Designing a minibinder for a RelE/ParE family toxin

A lysine stands out from a helix near the end of the target chain, its positive charge right beside a patch of nonpolar side chains. The target is a type II toxin-antitoxin system RelE/ParE family toxin from Yokenella regensburgei, and the binder has 86 residues. All structures and effects on binding here are a model's plausible estimates, not measurements.

Target sequence: MMKYLSFIETPLFSRDRHSVMEEDEFQELQSYLLEHHEHGYVIAGTGGCQKIRWSRRNVAGKRGGIRVIYYVRLCSEKIYLLMVYPKNVKDDLTEKEKQAIAKVIHTLR

Starting binder: MIEFDKLEVLDKDDFSDDKSSAIVQQFKGESDGKTYYIVLLTKGSNDSDEDQVLAFVSKDDPEDPLPAYAENGNIDDISELKIKEQ

Structure prediction before any mutation:
């Protein structure tokens, strides 16, 4: 079964990914999400956003870990890449941030 | 690039706390005789001066909303809002 999902980057994601990964690593991330997006951790209170942990290939240890926040809209066959950040910069979304994201996500439904 | 002839604020929700700012605004805009519905998230942190923008635009036909970005990133003056569709 061929899986076909289009990736849509938000401006926030596009800006931040250039500081945390090279283009070929971003392609690896996209390939991973095409195959494994349904296994991401669902973030309660966001209207269905998911989170994965990604280990950057050129950064060892705890500082190599990044968080990717995304939303899968299957009816349009799209994965919205919302946010990316290193773990040492931000631990988790606050409850207020989750509420803000949920309001945006409800517009996408 | 979409530049709006007319822009109306429909809603503004402030989800900011003492660690970060998060503001969601909803607009109704007109451009070239078409109506647009815009949801704009502005997000920042207390240890950063930069605003982070997440925007989505829905036309009169909401069946396929598309992500968009604000040009120049400054949304404090709503009359300067410009949206680039992907």
């Amino acid at each position: 079964m061929m899986k076909y999902l289009s990736f849509i980057e938000t401006p926030l994601f596009s800006r931040d990914r250039h500081s945390v990964m090279e283009e070929d690593e971003f392609q690896e991330l996209q390939s991973y999400l095409l195959e494994h997006h349904e296994h991401g951790y669902v973030i309660a209170g966001t209207g269905g956003c998911q989170k994965i942990r990604w280990s950057r290939r050129n950064v060892a240890g705890k500082r190599g870990g990044i968080r990717v926040i995304y939303y899968v809209r299957l009816c349009s066959e799209k994965i919205y890449l919302l946010m990316v950040y290193p773990k040492n910069v931000k631990d988790d979304l606050t409850e207020k941030e989750k509420q803000a994201i949920a309001k945006v996500i409800h517009t996408l439904r | 690039m979409i530049e709006f002839d007319k822009l109306e604020v429909l809603d503004k929700d402030d989800f900011s706390d003492d660690k970060s700012s998060a503001i969601v605004q909803q607009f109704k805009g007109e451009s070239d005789g078409k109506t647009y519905y815009i949801v704009l998230l502005t997000k920042g942190s207390n240890d950063s001066d930069e605003d982070q923008v997440l925007a989505f635009v829905s036309k009169d036909d909401p069946e396929d909303p598309l992500p968009a970005y604000a040009e120049n990133g400054n949304i404090d003056d709503i009359s300067e809002l410009k949206i680039k569709e992907q």

That lysine is the target's Lys103. Every swap is made in the binder, and each variant is built on and compared with the best design so far, called the parent.

Could you check whether Leu41Arg with Asp64Asn gives the target a stronger predicted partner? Leu41 grazes the target's Ala100 and Val104, and Asp64 grazes its Lys78.

Result: No, a weaker one, and the model cannot place it reliably. A charged arginine may suit that nonpolar patch poorly, though the swaps are not tested separately.

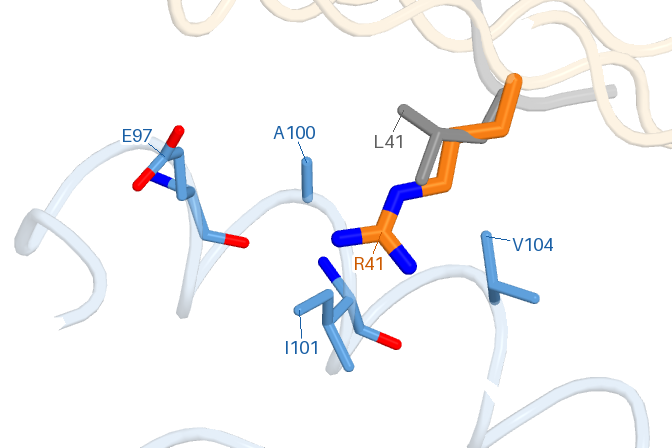
Leu41Arg, laid onto the parent's pose near Glu97, Ala100, Ile101 and Val104, with the old side chain gray, the new one orange and target residues blue. These views use one predicted model apiece and draw its polar contacts as dashes; a bond that most other predictions lack is treated as absent in the text.

How would predicted binding shift with Asp13Ile? Asp13 lies against the target's Lys103 and forms a salt bridge with it.

Result: It would likely weaken, and the binder's position becomes uncertain. Isoleucine cannot pair with a charge, so the lost bridge is the probable cause.

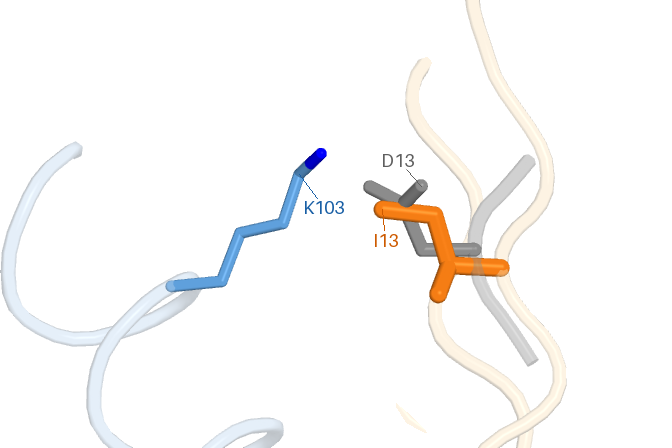
Asp13Ile beside the target's Lys103.

True or false: Gln26Asn with Gln52Asn would outperform the parent in predicted binding. Gln26 brushes the target's Lys103 and Thr107, while Gln52 rests on its Leu12.

Result: False, the two would tie. The shorter amides keep those contacts. Asn52 adds a hydrogen bond to the target's Arg15, while the binder's Pro67 loses the target's Tyr80, with no apparent net gain.

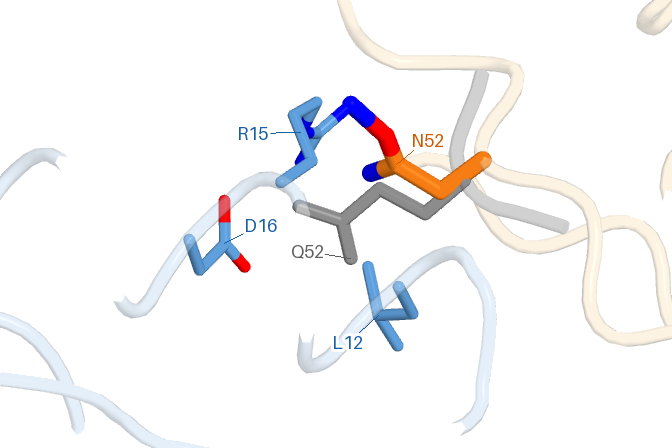
Gln52Asn with the target's Leu12, Arg15 and Asp16.

Does Ala68Val disrupt the modelled association? Ala68, in a loop, only just reaches the target's Pro11.

Result: No, association is predicted to improve, and this variant becomes the parent. Valine also only just reaches Pro11, and the binder's Gln86 loses a hydrogen bond to the backbone of the target's Glu9. The contacts do not explain the gain.

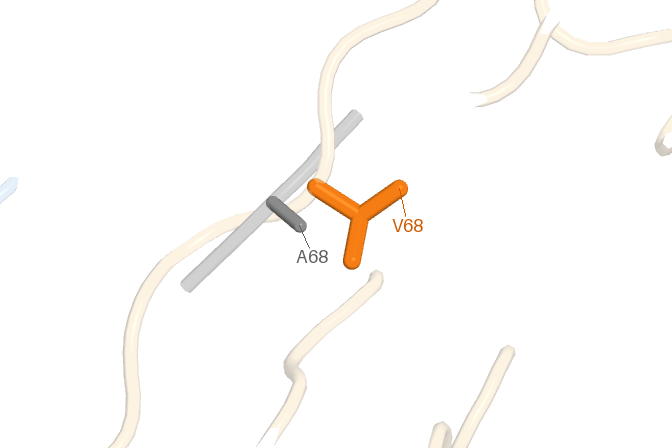
Ala68Val, with no target residue close enough to be drawn.

Would Phe15Glu give the target a stronger predicted partner? The ring of Phe15 lies across the target's Gln99, Ala100 and Lys103.

Result: No, a far weaker one, with no trustworthy placement. Even with a lysine nearby, an acid seems a poor substitute for a broad ring covering the helix surface.

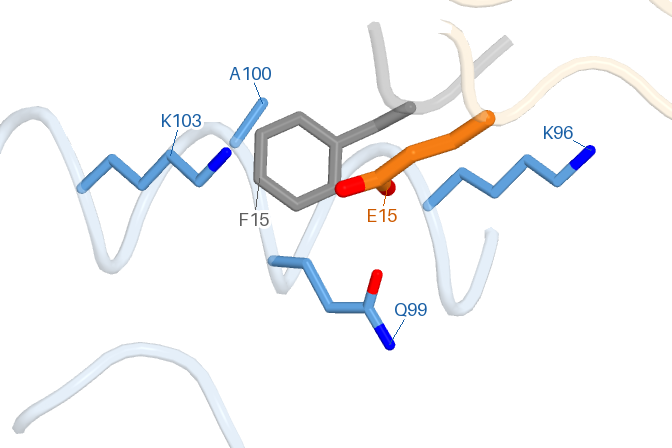
Phe15Glu with the target's Lys96, Gln99, Ala100 and Lys103.

How would predicted binding shift with Gln52Glu and Ala55Pro? Gln52 rests on the target's Leu12, and Ala55, in the same strand, skims its Pro11.

Result: It would likely weaken, and the model settles on no clear arrangement. Proline lacks the backbone NH that strands use to pair, which makes it a suspect, but the new acid may contribute.

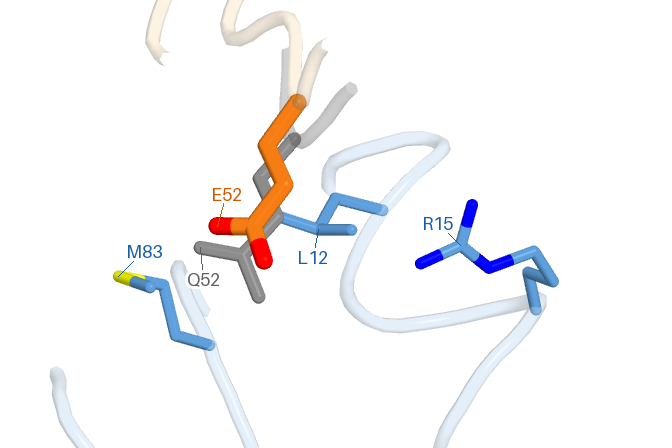
Gln52Glu with the target's Leu12, Arg15 and Met83.

True or false: Pro65Met with Tyr69Lys would outperform the parent in predicted binding. Pro65 meets the target's Arg73 and Leu108 and makes a backbone hydrogen bond to its Tyr80. Tyr69 leans on the target's Pro11.

Result: True, and both swaps carry forward. Met65 keeps only Leu108, and Lys69 stays on Pro11. Elsewhere, the binder's Leu41, Leu54 and Pro67 gain the target's Ile101, Leu12 and Thr10, respectively. A more flexible loop may let the whole binder settle closer, though neither swap can be credited alone.

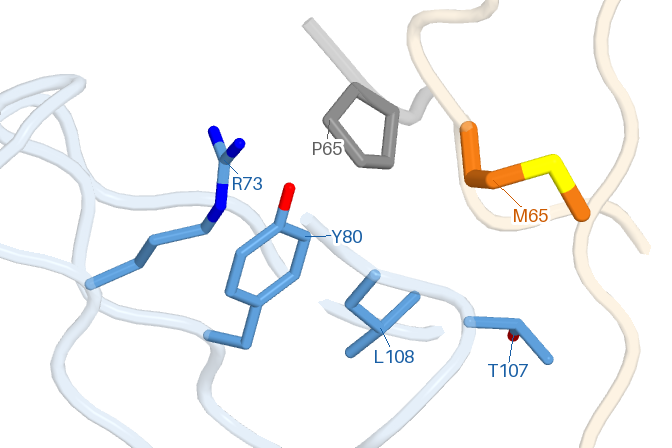
Pro65Met with the target's Arg73, Tyr80, Thr107 and Leu108.

Do Ser20Arg and Lys34Val disrupt the modelled association? Ser20 hardly reaches the target's Thr94 and Glu97, and Lys34 has no lasting contact.

Result: No, association is predicted to improve, making this the parent. Arg20 forms salt bridges with the target's Asp91 and Glu97 and a hydrogen bond to its Asp92 backbone, while the binder's Leu41 loses Ile101. Val34 stays clear of the target. A long, positive side chain reaching an acidic patch is the likelier explanation, although the swaps come together.

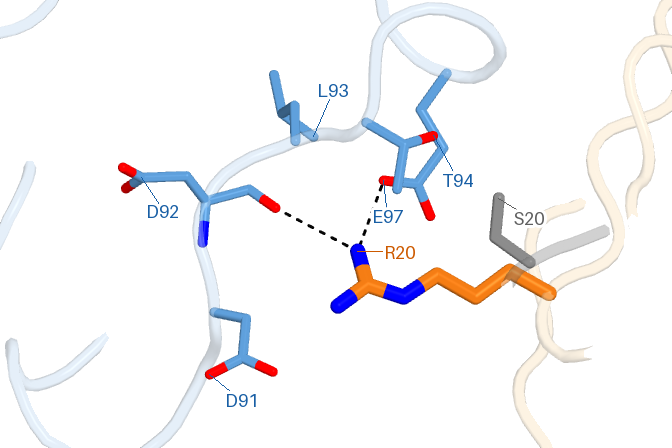
Ser20Arg with the target's Asp91, Asp92, Thr94 and Glu97.

Would Thr42Ile with Met65Pro give the target a stronger predicted partner? Thr42 makes no regular contact, and Met65 now lightly brushes the target's Tyr80, Thr107 and Leu108.

Result: No, a far weaker one, whose position is unresolved. Proline may stiffen the loop again, but earlier parents tolerated it, so Thr42Ile could matter as much or more.

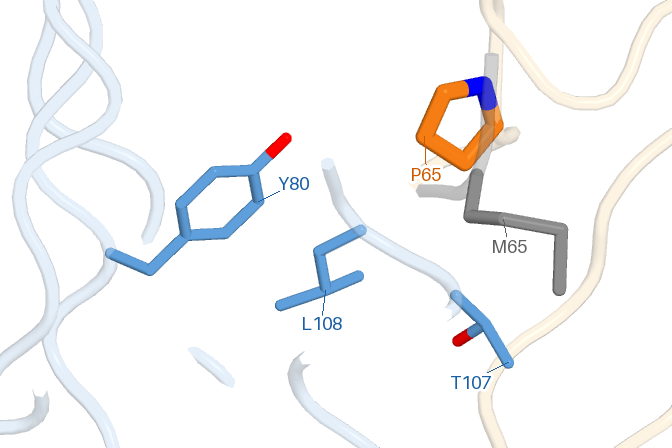
Met65Pro, laid onto the parent's pose near the target's Tyr80, Thr107 and Leu108.

How would predicted binding shift with Val9Ile, Asp13Glu, Gln26Lys and Lys43Met? Val9 is off the interface, Asp13 pairs with the target's Lys103, Gln26 skims its Lys103 and Thr107, and Lys43 pairs with its Glu97.

Result: It would probably strengthen, and all four swaps pass to the new parent. Ile9 stays off the interface, Glu13 keeps the bridge, and Lys26 lies against Lys103 despite their like charges. Met43 trades its bridge for close contact with the target's Met83 and Glu97.

The binder's Leu41 gains the target's Ala100 and Ile101, while Val39 loses Thr107, and Arg20 leaves Asp91 and nears the positive Lys90. Better nonpolar packing may outweigh these costs, but no swap is isolated.

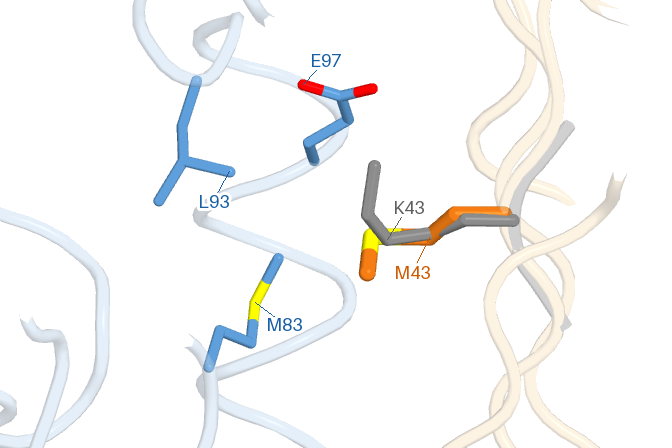
Lys43Met with the target's Met83, Leu93 and Glu97.

True or false: Phe15Tyr, Arg20Ser, Lys26Gln and Leu41Phe together would outperform the parent in predicted binding. On the target, Phe15 covers Lys96, Gln99, Ala100 and Lys103; Arg20 engages Asp92, Thr94 and Glu97; Lys26 meets Lys103; and Leu41 sits on Ala100, Ile101 and Val104.

Result: False, it would underperform by a wide margin. Tyr15 loses Lys103, Gln26 only brushes the helix, and Phe41 keeps leucine's contacts. Ser20 is too short for arginine's salt bridge and hydrogen bond, plausibly a part of the loss.

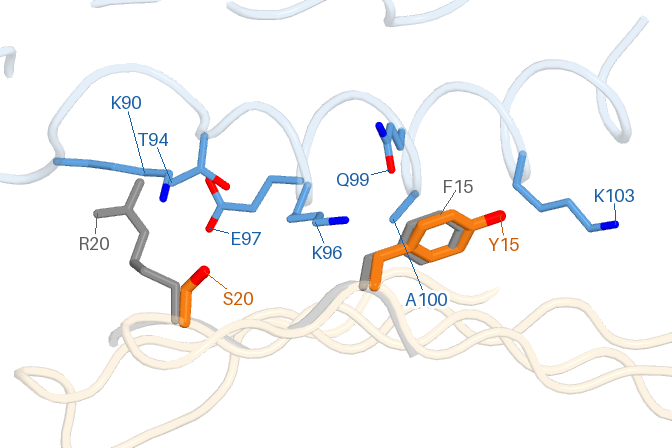
Phe15Tyr and Arg20Ser with the target's Thr94, Lys96, Glu97, Gln99, Ala100 and Lys103.

Do Phe15Val and Lys69Tyr disrupt the modelled association? Phe15 spans the target's helix from Lys96 to Lys103, and Lys69 leans on its Pro11.

Result: Yes, association is predicted to suffer. Tyr69 keeps Pro11, but Val15 reaches only Lys96. Among other shifts, the binder's Asp11 loses its bridge to Lys103 and Val24 loses the target's Val104. Valine may be too small to replace the ring, though the tyrosine could share the blame.

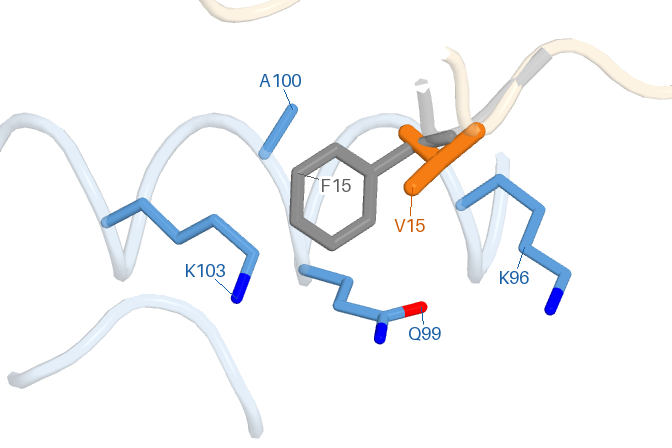
Phe15Val with the target's Lys96, Gln99, Ala100 and Lys103.

Would Gln52Lys give the target a stronger predicted partner? Gln52 still rests on the target's Leu12.

Result: No, an equivalent one, so the parent stays. Lys52 keeps Leu12 and forms a salt bridge with the target's Asp16, but also approaches its Arg15. Attraction and repulsion may cancel.

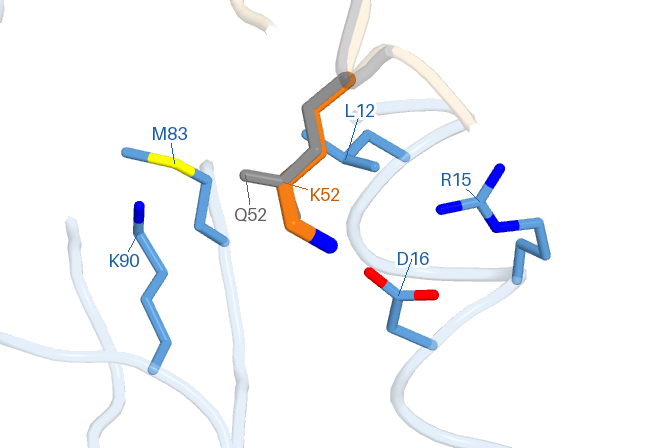
Gln52Lys with the target's Leu12, Arg15 and Asp16.

How would predicted binding shift with Asp11Asn, Glu13Asp, Ala22Phe and Phe56Asn? Asp11 and Glu13 pair with the target's Lys103, Ala22 sits against its Glu97, and Phe56 nestles among its Thr10, Tyr80, Val104 and Leu108.

Result: It would likely weaken sharply, leaving no dependable model of the complex. Aspartate at 13 served in earlier parents. The other swaps remove a charge, add bulk at a close contact and put a small amide in a largely nonpolar site, any of which could be costly.

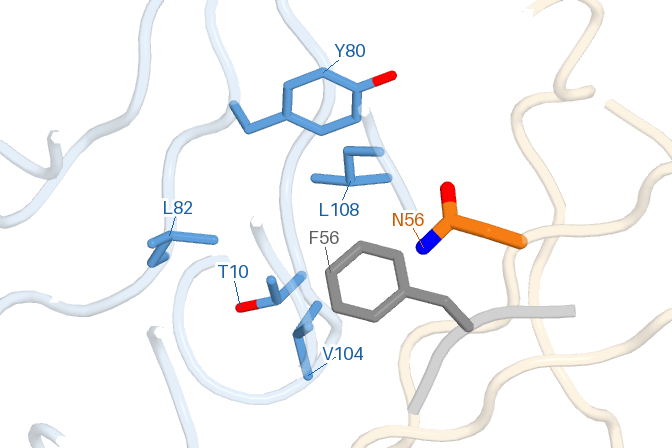
Phe56Asn with the target's Thr10, Tyr80, Leu82, Val104 and Leu108.

True or false: Asp11Glu with Gly44Ser would outperform the parent in predicted binding. Asp11 bridges to the target's Lys103, and Gly44 has no lasting contact.

Result: False, the two would tie. Glu11 only grazes Lys103, and Ser44 stays clear. The binder's Lys26 and Met43 lose the target's Lys103 and Met83, while Arg20 regains Asp91. The bridge from position 11 seems dispensable here, perhaps because Glu13 remains.

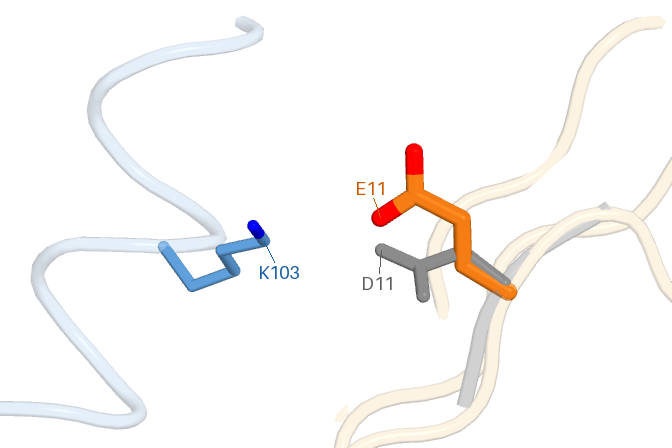
Asp11Glu beside the target's Lys103.

Do Arg20Lys, Glu50Met, Phe56His and Pro67Leu disrupt the modelled association? On the target, Arg20 engages Asp92, Thr94 and Glu97; Glu50 skims Arg15; Phe56 contacts Thr10, Tyr80, Val104 and Leu108; and Pro67 rests on Ile8 and Thr10.

Result: Yes, association is predicted to suffer badly. Lys20 retains only an unfavorable closeness to the target's Lys90, and His56 leaves the nonpolar site to hydrogen-bond with its Thr107. Met50 makes no contact, and Leu67 meets Ile8 and Tyr80. The losses at 20 and 56 look the likeliest causes, suggesting that charge or a ring alone is not enough.

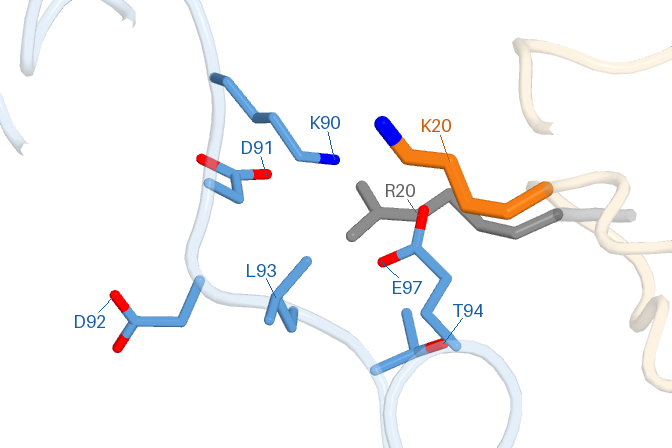
Arg20Lys with the target's Lys90, Asp91, Asp92, Thr94 and Glu97.

Would Asp5Glu with Gln52Lys give the target a stronger predicted partner? Asp5 is off the interface, and Gln52 touches the target's Leu12.

Result: No, an equivalent one. Glu5 stays off the interface, and Lys52 keeps Leu12 without bridging to Asp16. That bridge appears unreliable and of little value.

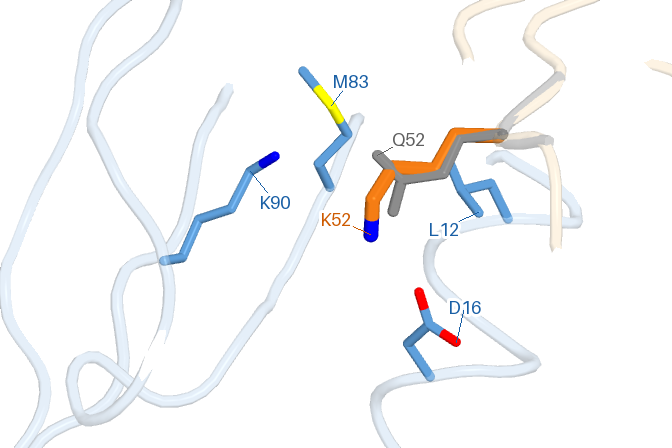
Gln52Lys with the target's Leu12, Asp16, Met83 and Lys90.

How would predicted binding shift with Glu63Tyr? Glu63, in a loop, makes glancing contact with the target's Arg73 and Arg109.

Result: It would probably not shift. Tyr63 has no lasting contact, and the binder's Val39 regains the target's Thr107. The acid was presumably too peripheral to contribute much.

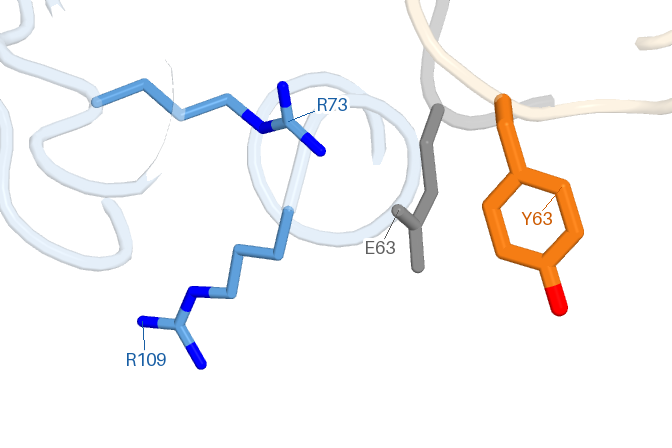
Glu63Tyr with the target's Arg73 and Arg109.

True or false: Phe15Leu with Pro67Arg would outperform the parent in predicted binding. Phe15 covers the target's Lys96, Gln99, Ala100 and Lys103, and Pro67 rests on its Ile8 and Thr10.

Result: False, it would fall far short, and cannot be positioned with confidence. Leucine lacks the ring's flat face, and arginine brings charge beside Ile8, so either could be responsible.

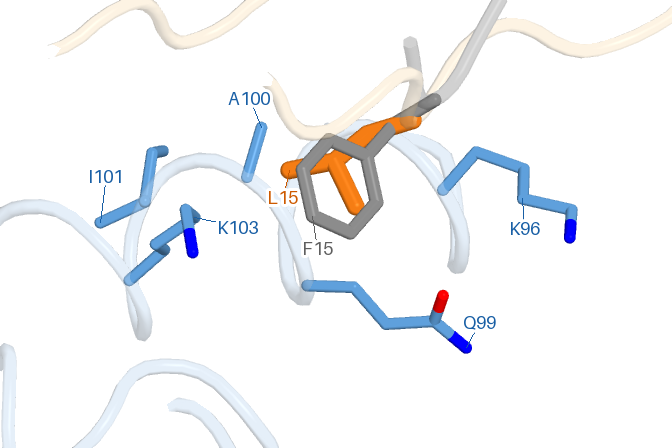
Phe15Leu, laid onto the parent's pose near the target's Lys96, Gln99, Ala100 and Lys103.

The best design overall carries Val9Ile, Asp13Glu, Ser20Arg, Gln26Lys, Lys34Val, Lys43Met, Pro65Met, Ala68Val and Tyr69Lys. It is predicted to bind far better than the starting binder, with a confidently modelled interface.

Final binder: MIEFDKLEILDKEDFSDDKRSAIVQKFKGESDGVTYYIVLLTMGSNDSDEDQVLAFVSKDDPEDMLPVKAENGNIDDISELKIKEQ

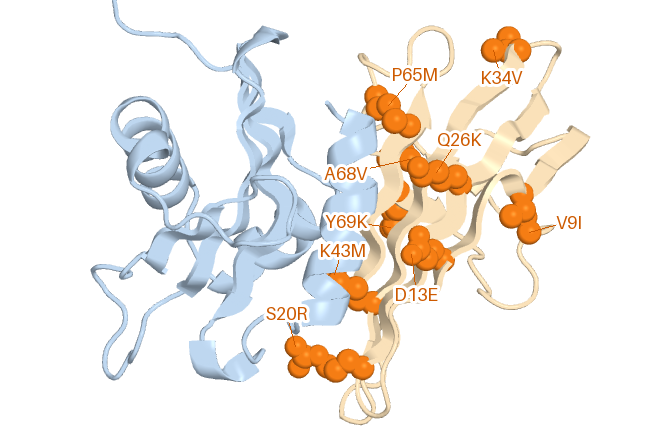
The whole final complex, with the target pale blue, the binder pale orange and side chains that differ from the start as orange spheres.

The predictions favor a binder that covers the target's last helix and meets the charges around it. The clearest preferences, each shown by a lone swap, are phenylalanine at binder position 15, lying across the helix, and an acid at 13 for the target's Lys103. Evidence from combined swaps favors arginine at 20 for the target's Glu97 and Asp92 backbone, and phenylalanine at 56 among its Tyr80, Val104 and Leu108.

The best model fills the rest of that surface with the binder's nonpolar Val24, Val39, Leu41, Met43 and Met65, while Leu54 and Pro67 cover the target's stretch from Ile8 to Leu12. Valine at 68 is favored for reasons unknown, and positions 52 and 63 tolerate some variation. The predictions argue against replacing either phenylalanine or removing the acid at 13 and, less certainly, against shortening Arg20, putting arginine at 41 or 67, and placing proline at 55 or 65.